The target is a putative transcriptional regulator from Bacillota, or possibly one domain of it. The site spans a stretch of helix and loop near the start of the chain and another past its middle.

Target sequence: MKNKIREIRKNKSITQTELANSIGISRPYLSDIERGVANPGGDIIIKIANYLNLLVEEIFFTNHVNHDEQKENPKYKNHVI

Starting binder, a 117-residue nanobody: QVQLQESGGGLVQPGGSLRLSCAASGFTFSTYVMRWYRQAPGEEREFVAFINRSGSLINYADSVKGRFTISRDNGKNTLYLQMNSLKPEDTAVYFCVADDGISRPSWGQGTQVTVSS

Here is the predicted structure of the unmutated complex.
Amino acid sequence: MKNKIREIRKNKSITQTELANSIGISRPYLSDIERGVANPGGDIIIKIANYLNLLVEEIFFTNHVNHDEQKENPKYKNHVI
Amino acid sequence: QVQLQESGGGLVQPGGSLRLSCAASGFTFSTYVMRWYRQAPGEEREFVAFINRSGSLINYADSVKGRFTISRDNGKNTLYLQMNSLKPEDTAVYFCVADDGISRPSWGQGTQVTVSS
């Protein structure tokens, strides 16, 4: 899952350990999330957004979201996450 | 613009209690998430506690869970930290930090807490 967590966190001078502790996950798991190799559940996504005081879509996004894309393969579920 | 003033620090014996306050002005307090950090001499700053805009999501560092309570009063533009069962390792300068999500977080000047016999 593509995201800007590392960039945003560094601009706020927040360490991985601080963020991971604040949202109740391990630092290695947060590292996997930041690198895009883990797909966190909705509760973790919401906690990250709350901690950074940003909307989910300001932090997480996909590579294939496209309005011109037709057919049944819609993008990710929008605001429900 | 963002102005943060911590108060309530002081000297206290082990096992004692202190209540820190952070008076906020120059911004819309209710739209900011708030944090407490602390820094002992010669050490890096350490996260202590977090509270979201409404107070519905709160988290603590493991070292203070069960002893410290963060709260906010959006009507008075004030953030609090109730510190109970204080230990010598809690000795530090405590900082109030305000974050609107967009700008760099704003830091107060800090208030000294000293836990010593």

Numbering runs sequentially along each chain, without an antibody scheme. All structures and effects on binding described here are computed, and none is measured in a laboratory. Each candidate carries substitutions in the binder and is compared with the current lead, initially the starting design.

## Candidate 1

What does R35I in CDR1 do?

Prediction: It is severely damaging. R35 lies against target Y51 and hydrogen bonds to both its backbone and side chain. The variant cannot be placed reliably, probably because isoleucine is shorter and has no side-chain donors.

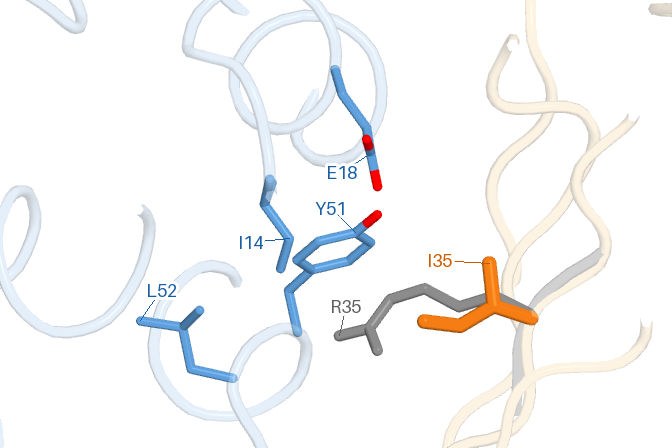
R35I overlaid on the earlier pose near target E18 and Y51, with the old side chain gray, the new one orange and target residues blue. Only one of the repeated predictions is pictured each time, with dashes for its possible hydrogen bonds; only those that persist from model to model count as bonds in the text.

## Candidate 2

How does G101P in CDR3 fare?

Prediction: It scores far below the current lead. G101 makes a backbone hydrogen bond to target K12, whereas the variant has no dependable binding geometry. Proline lacks an amide hydrogen and restricts the backbone, either of which could disrupt this contact.

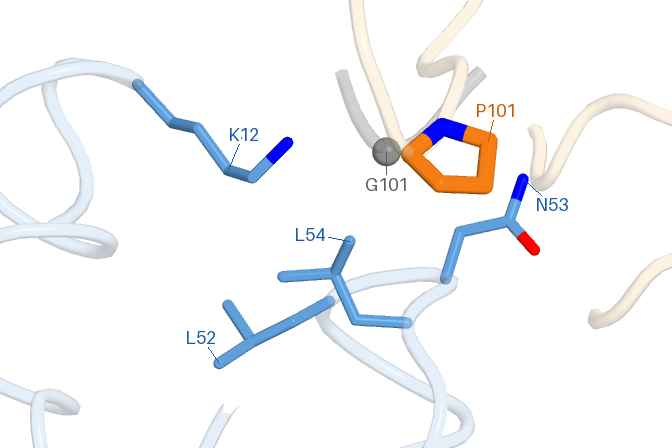
G101P overlaid on the earlier pose near target K12 and N53.

## Candidate 3

What follows from F50W/D99W/S103F, spanning CDR2 and CDR3?

Prediction: The combination is strongly deleterious. F50 rests on target Y51, D99 forms a salt bridge with target K12, and S103 grazes that lysine. With the larger aromatics, the binder's position becomes uncertain. Crowding and lost charge are plausible causes, but no single substitution can be blamed.

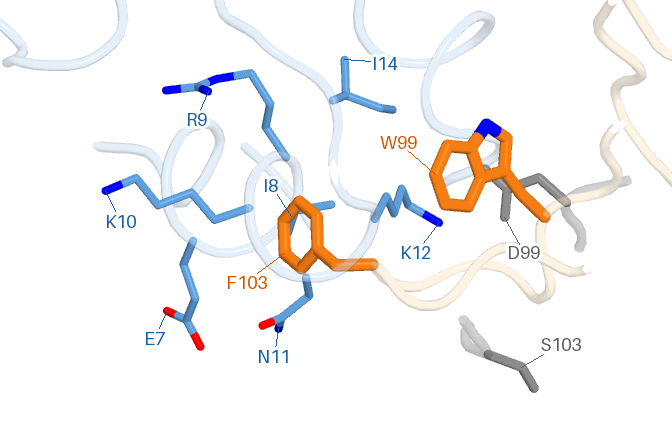
D99W/S103F overlaid on the earlier pose near target N11 and K12.

## Candidate 4

What is the effect of R35A?

Prediction: The candidate falls far below the current lead, with no trustworthy pose. A methyl group can replace neither arginine's hydrogen bonds nor its packing against target Y51. This suggests that bulky branching was not isoleucine's only problem.

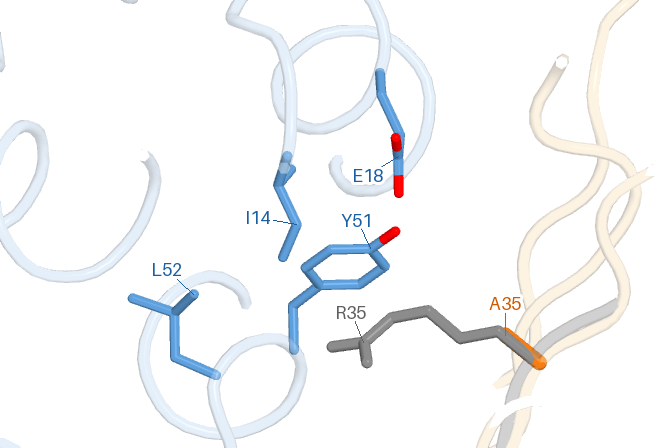
R35A overlaid on the earlier pose near target E18 and Y51.

## Candidate 5

How does L57M in CDR2 compare?

Prediction: It is beneficial and becomes the current lead. L57 sits against target K47 and N50, and M57 keeps those contacts while also reaching Y51. The longer, more flexible side chain seems to follow this helix surface better.

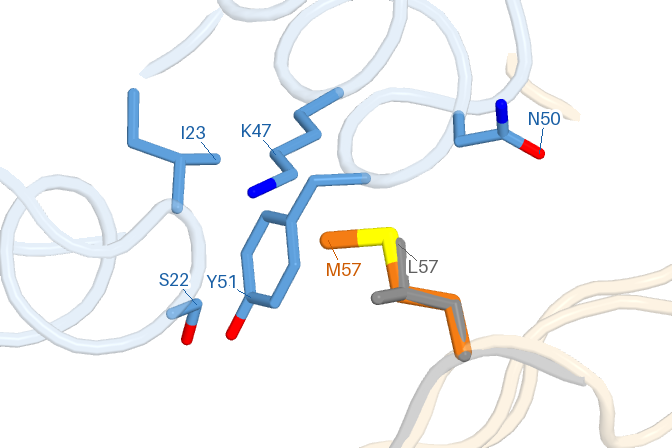
L57M near target K47, N50 and Y51, with the old binder overlaid on the new pose.

## Candidate 6

What happens with N59L in CDR2?

Prediction: It is highly damaging, and the binding mode becomes unclear. N59 touches target S22 and, in the starting model, also hydrogen bonds to its backbone. Leucine is similar in size but nonpolar, so this spot probably favors a polar group.

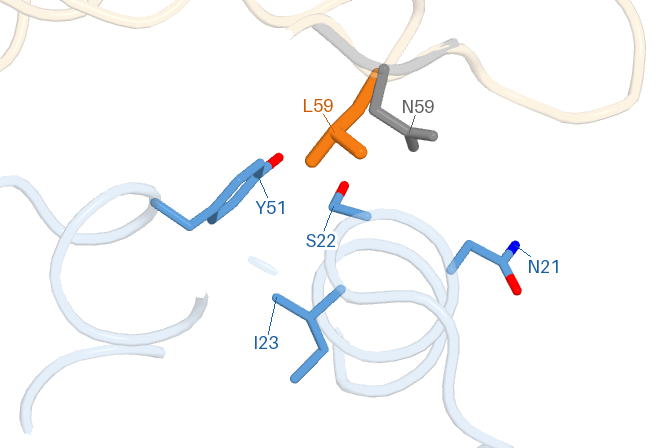
N59L overlaid on the earlier pose near target S22 and I23.

## Candidate 7

How does V33G in CDR1 perform?

Prediction: It scores far below the current lead. V33 nestles against target N53, while the glycine variant has no reliable placement. Removing the side chain may leave a gap and loosen the binder's backbone.

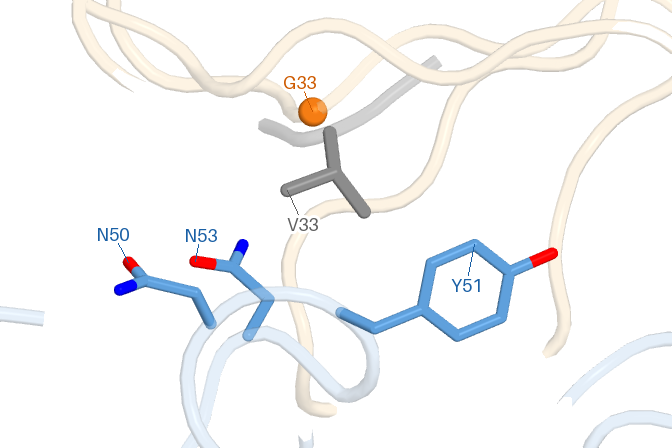
V33G beside target N50, Y51 and N53.

## Candidate 8

What does V33L do at the same position?

Prediction: This substitution is also strongly deleterious, leaving the pose in doubt. Leucine extends farther than valine and may not fit beside target N53. Together with the glycine result, this suggests a narrow range of acceptable sizes.

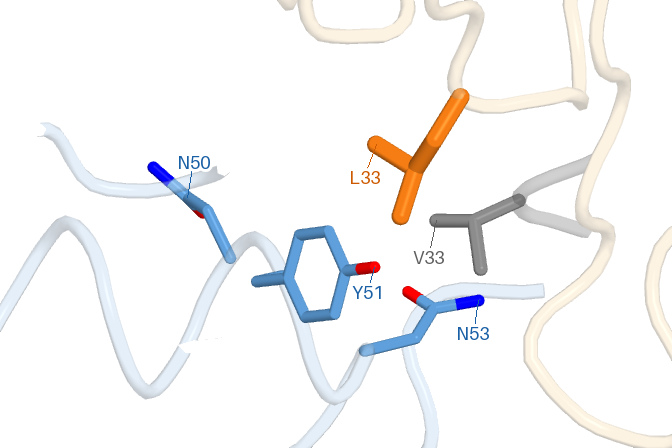
V33L beside target N50, Y51 and N53.

## Candidate 9

What comes of D99R in CDR3?

Prediction: It is very damaging. D99 lies along target K12, pairs with its charge, and makes a backbone hydrogen bond to target N53. No convincing complex emerges with arginine, which presumably repels the lysine. Tryptophan in candidate 3 likewise removed the negative charge.

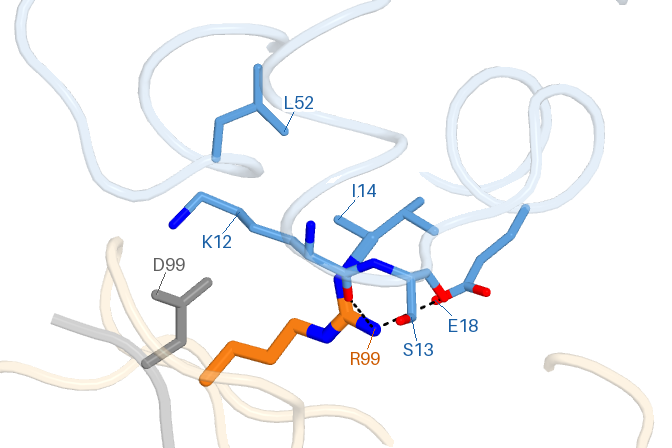
D99R near target K12, S13 and I14.

## Candidate 10

How does R35E fare?

Prediction: It scores far below the current lead. In that design, R35 forms a salt bridge with target E18, besides contacting Y51 and hydrogen bonding to its backbone. The variant cannot be positioned with confidence. Glutamate likely repels E18 and cannot donate the hydrogen bond.

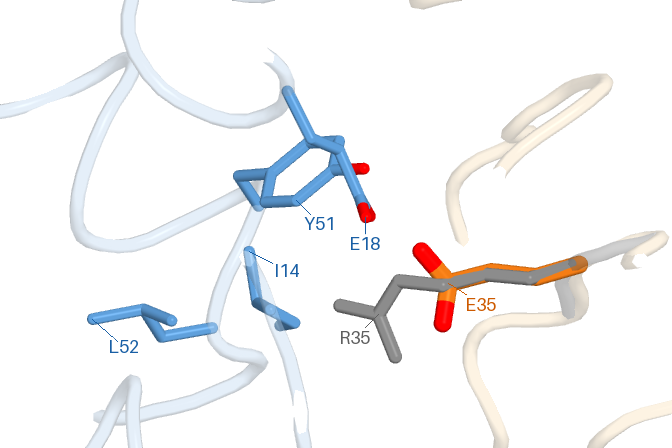
R35E overlaid on the earlier pose near target E18 and Y51.

## Candidate 11

What is the combined effect of R35K/D100P/G101F?

Prediction: The set is severely deleterious, and the binder shifts on the target. K35 keeps the packing and backbone hydrogen bond with target Y51 but loses the E18 salt bridge. D100 only brushed target N53, whereas P100 makes a backbone hydrogen bond to target K12. F101 gives up glycine's bond to K12 and leans on target L54 and E58.

Elsewhere in the binder, Y37 switches its hydrogen bond from target E18 to Y51, F47 leaves E18, and N59 leaves S22. R45 gains contacts with target S13 and E18. The new contacts apparently do not offset the losses, and the substitutions' separate effects are unknown.

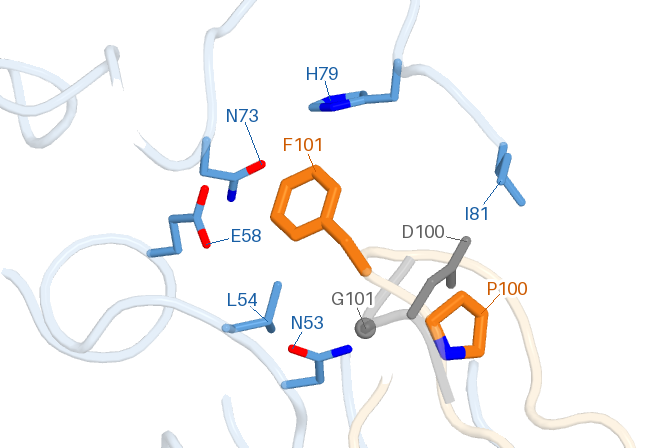
D100P/G101F near target N53, L54 and E58, with the old binder overlaid on the new pose.

## Candidate 12

What does V33A do?

Prediction: It is advantageous and takes over as the current lead, retaining M57. A33 touches target N53 just as valine did, so the contacts alone do not explain the gain. A methyl group may suit a tight space, filling it better than glycine while crowding it less than valine or leucine.

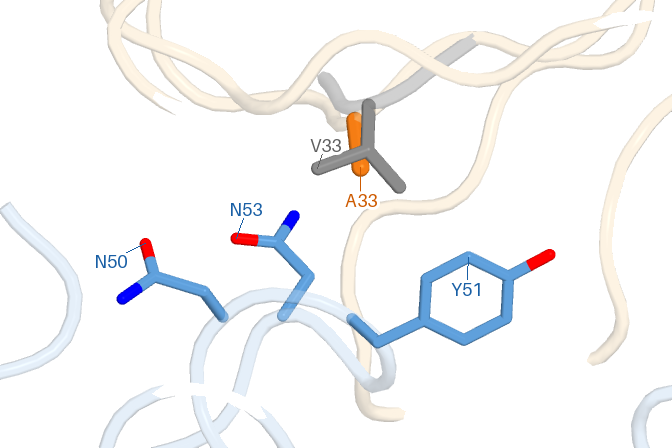
V33A beside target N50, Y51 and N53.

## Candidate 13

How does D100S/S103G/P105Q in CDR3 compare?

Prediction: It scores above the current lead, and all three substitutions are carried forward. S100 makes a backbone hydrogen bond to target N53, which D100 only skimmed. G103 remains peripheral, lightly touching target N11 as well as K12. Q105 preserves proline's packing against K12 and adds a hydrogen bond to its backbone.

Binder R35 also regains its hydrogen bond to the side chain of target Y51. The added polar contacts may account for the gain, but no substitution can be credited individually.

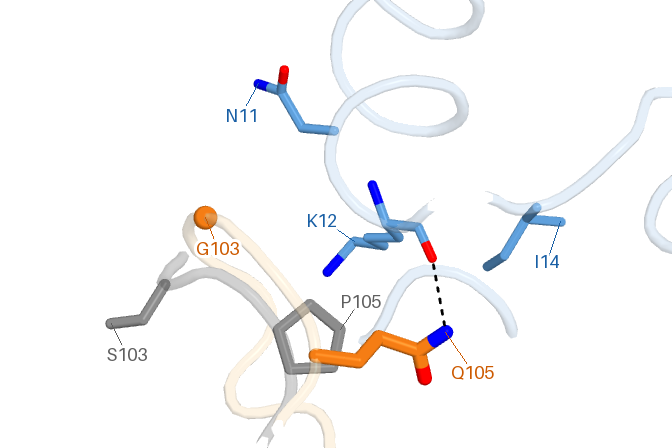
S103G/P105Q near target N11, K12 and I14.

## Candidate 14

What follows from N52Y in CDR2?

Prediction: The effect is strongly damaging. N52 hydrogen bonds to target N50, whereas Y52 merely rests against it. Binder R35 also loses its bond to the side chain of target Y51, and S100 its backbone bond to target N53. The large ring probably disturbs the fit beyond its own position.

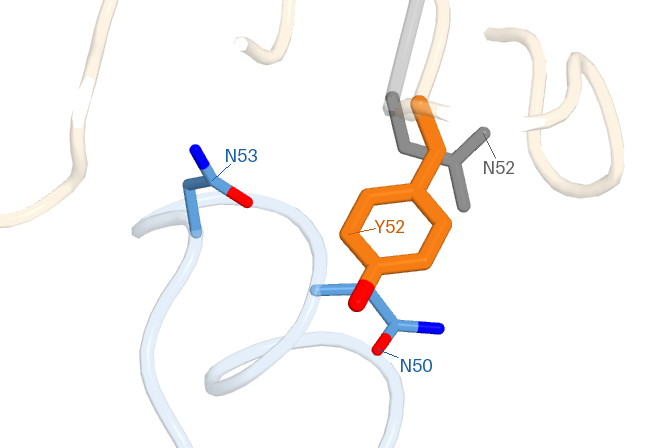
N52Y beside target N50 and N53.

## Candidate 15

How does F50W perform on its own?

Prediction: It is deleterious, though less so than N52Y. W50 keeps phenylalanine's contact with target Y51 and extends to target N50, but binder N52 loses its hydrogen bond to N50. The bigger ring appears to gain packing at the expense of a more useful polar contact.

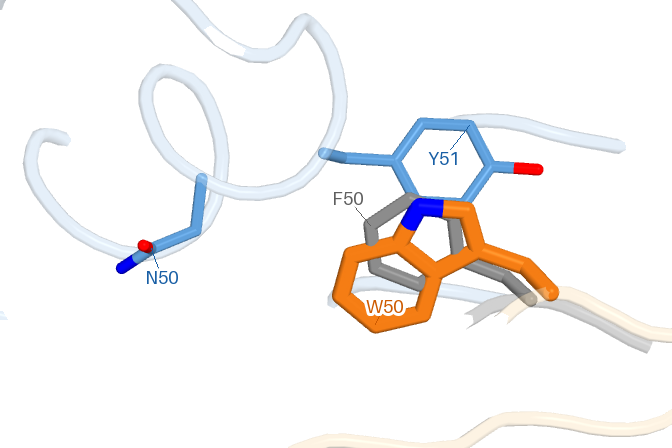
F50W beside target N50 and Y51.

## Candidate 16

What happens with G101Q/R104N/Q105Y in CDR3?

Prediction: The candidate scores far below the current lead and has no credible pose. In that lead, G101 and Q105 hydrogen bond to target K12, while R104 only brushes target N11. Disturbing the K12 contacts is a plausible cause, although the substitutions cannot be separated.

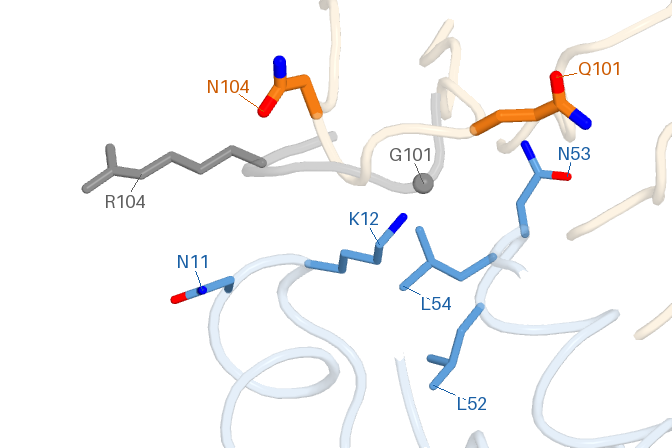
G101Q/R104N near target N11, K12 and N53.

## What the predictions favor

The best design overall is candidate 13, carrying V33A/L57M/D100S/S103G/P105Q. It scores far above the starting design and has a confidently modelled interface.

Final sequence: QVQLQESGGGLVQPGGSLRLSCAASGFTFSTYAMRWYRQAPGEEREFVAFINRSGSMINYADSVKGRFTISRDNGKNTLYLQMNSLKPEDTAVYFCVADSGIGRQSWGQGTQVTVSS

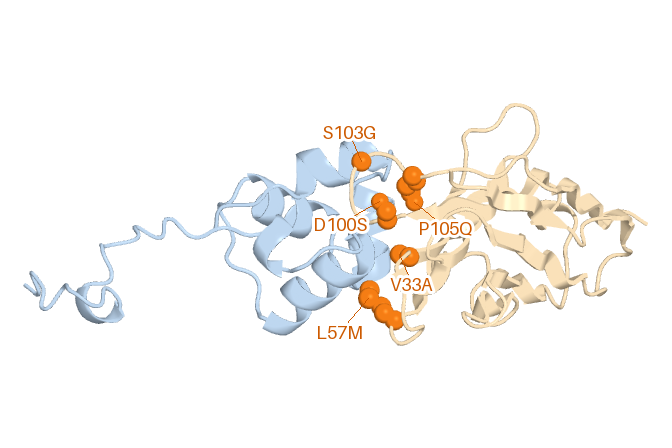
The whole final complex, with the target pale blue, the binder pale orange and side chains that differ from the start as orange spheres.

Around target E18 and Y51, the predictions favor arginine at binder position 35, which can bridge both residues. Framework Y37 and F47 also contact E18, though neither was varied. Along the target helix bearing K47, N50 and Y51, they favor phenylalanine at 50, a compact hydrogen bonding asparagine at 52, and flexible methionine at 57. Polar N59 suits target S22.

Target N53 is best met by a small alanine at binder position 33, with hydrogen bonds from binder T31, R53, D99 and S100. Target K12 appears to want a negative charge at 99 and glycine at 101, a position where every candidate with a replacement scores far lower. S100, G103 and Q105 are supported only as a set.

The predictions argue against reversing the charge at 35 or 99, putting nonpolar side chains at 35 or 59, using glycine or leucine at 33, and enlarging 50 or 52. They favor preserving the polar network and adjusting the packing around it in small steps.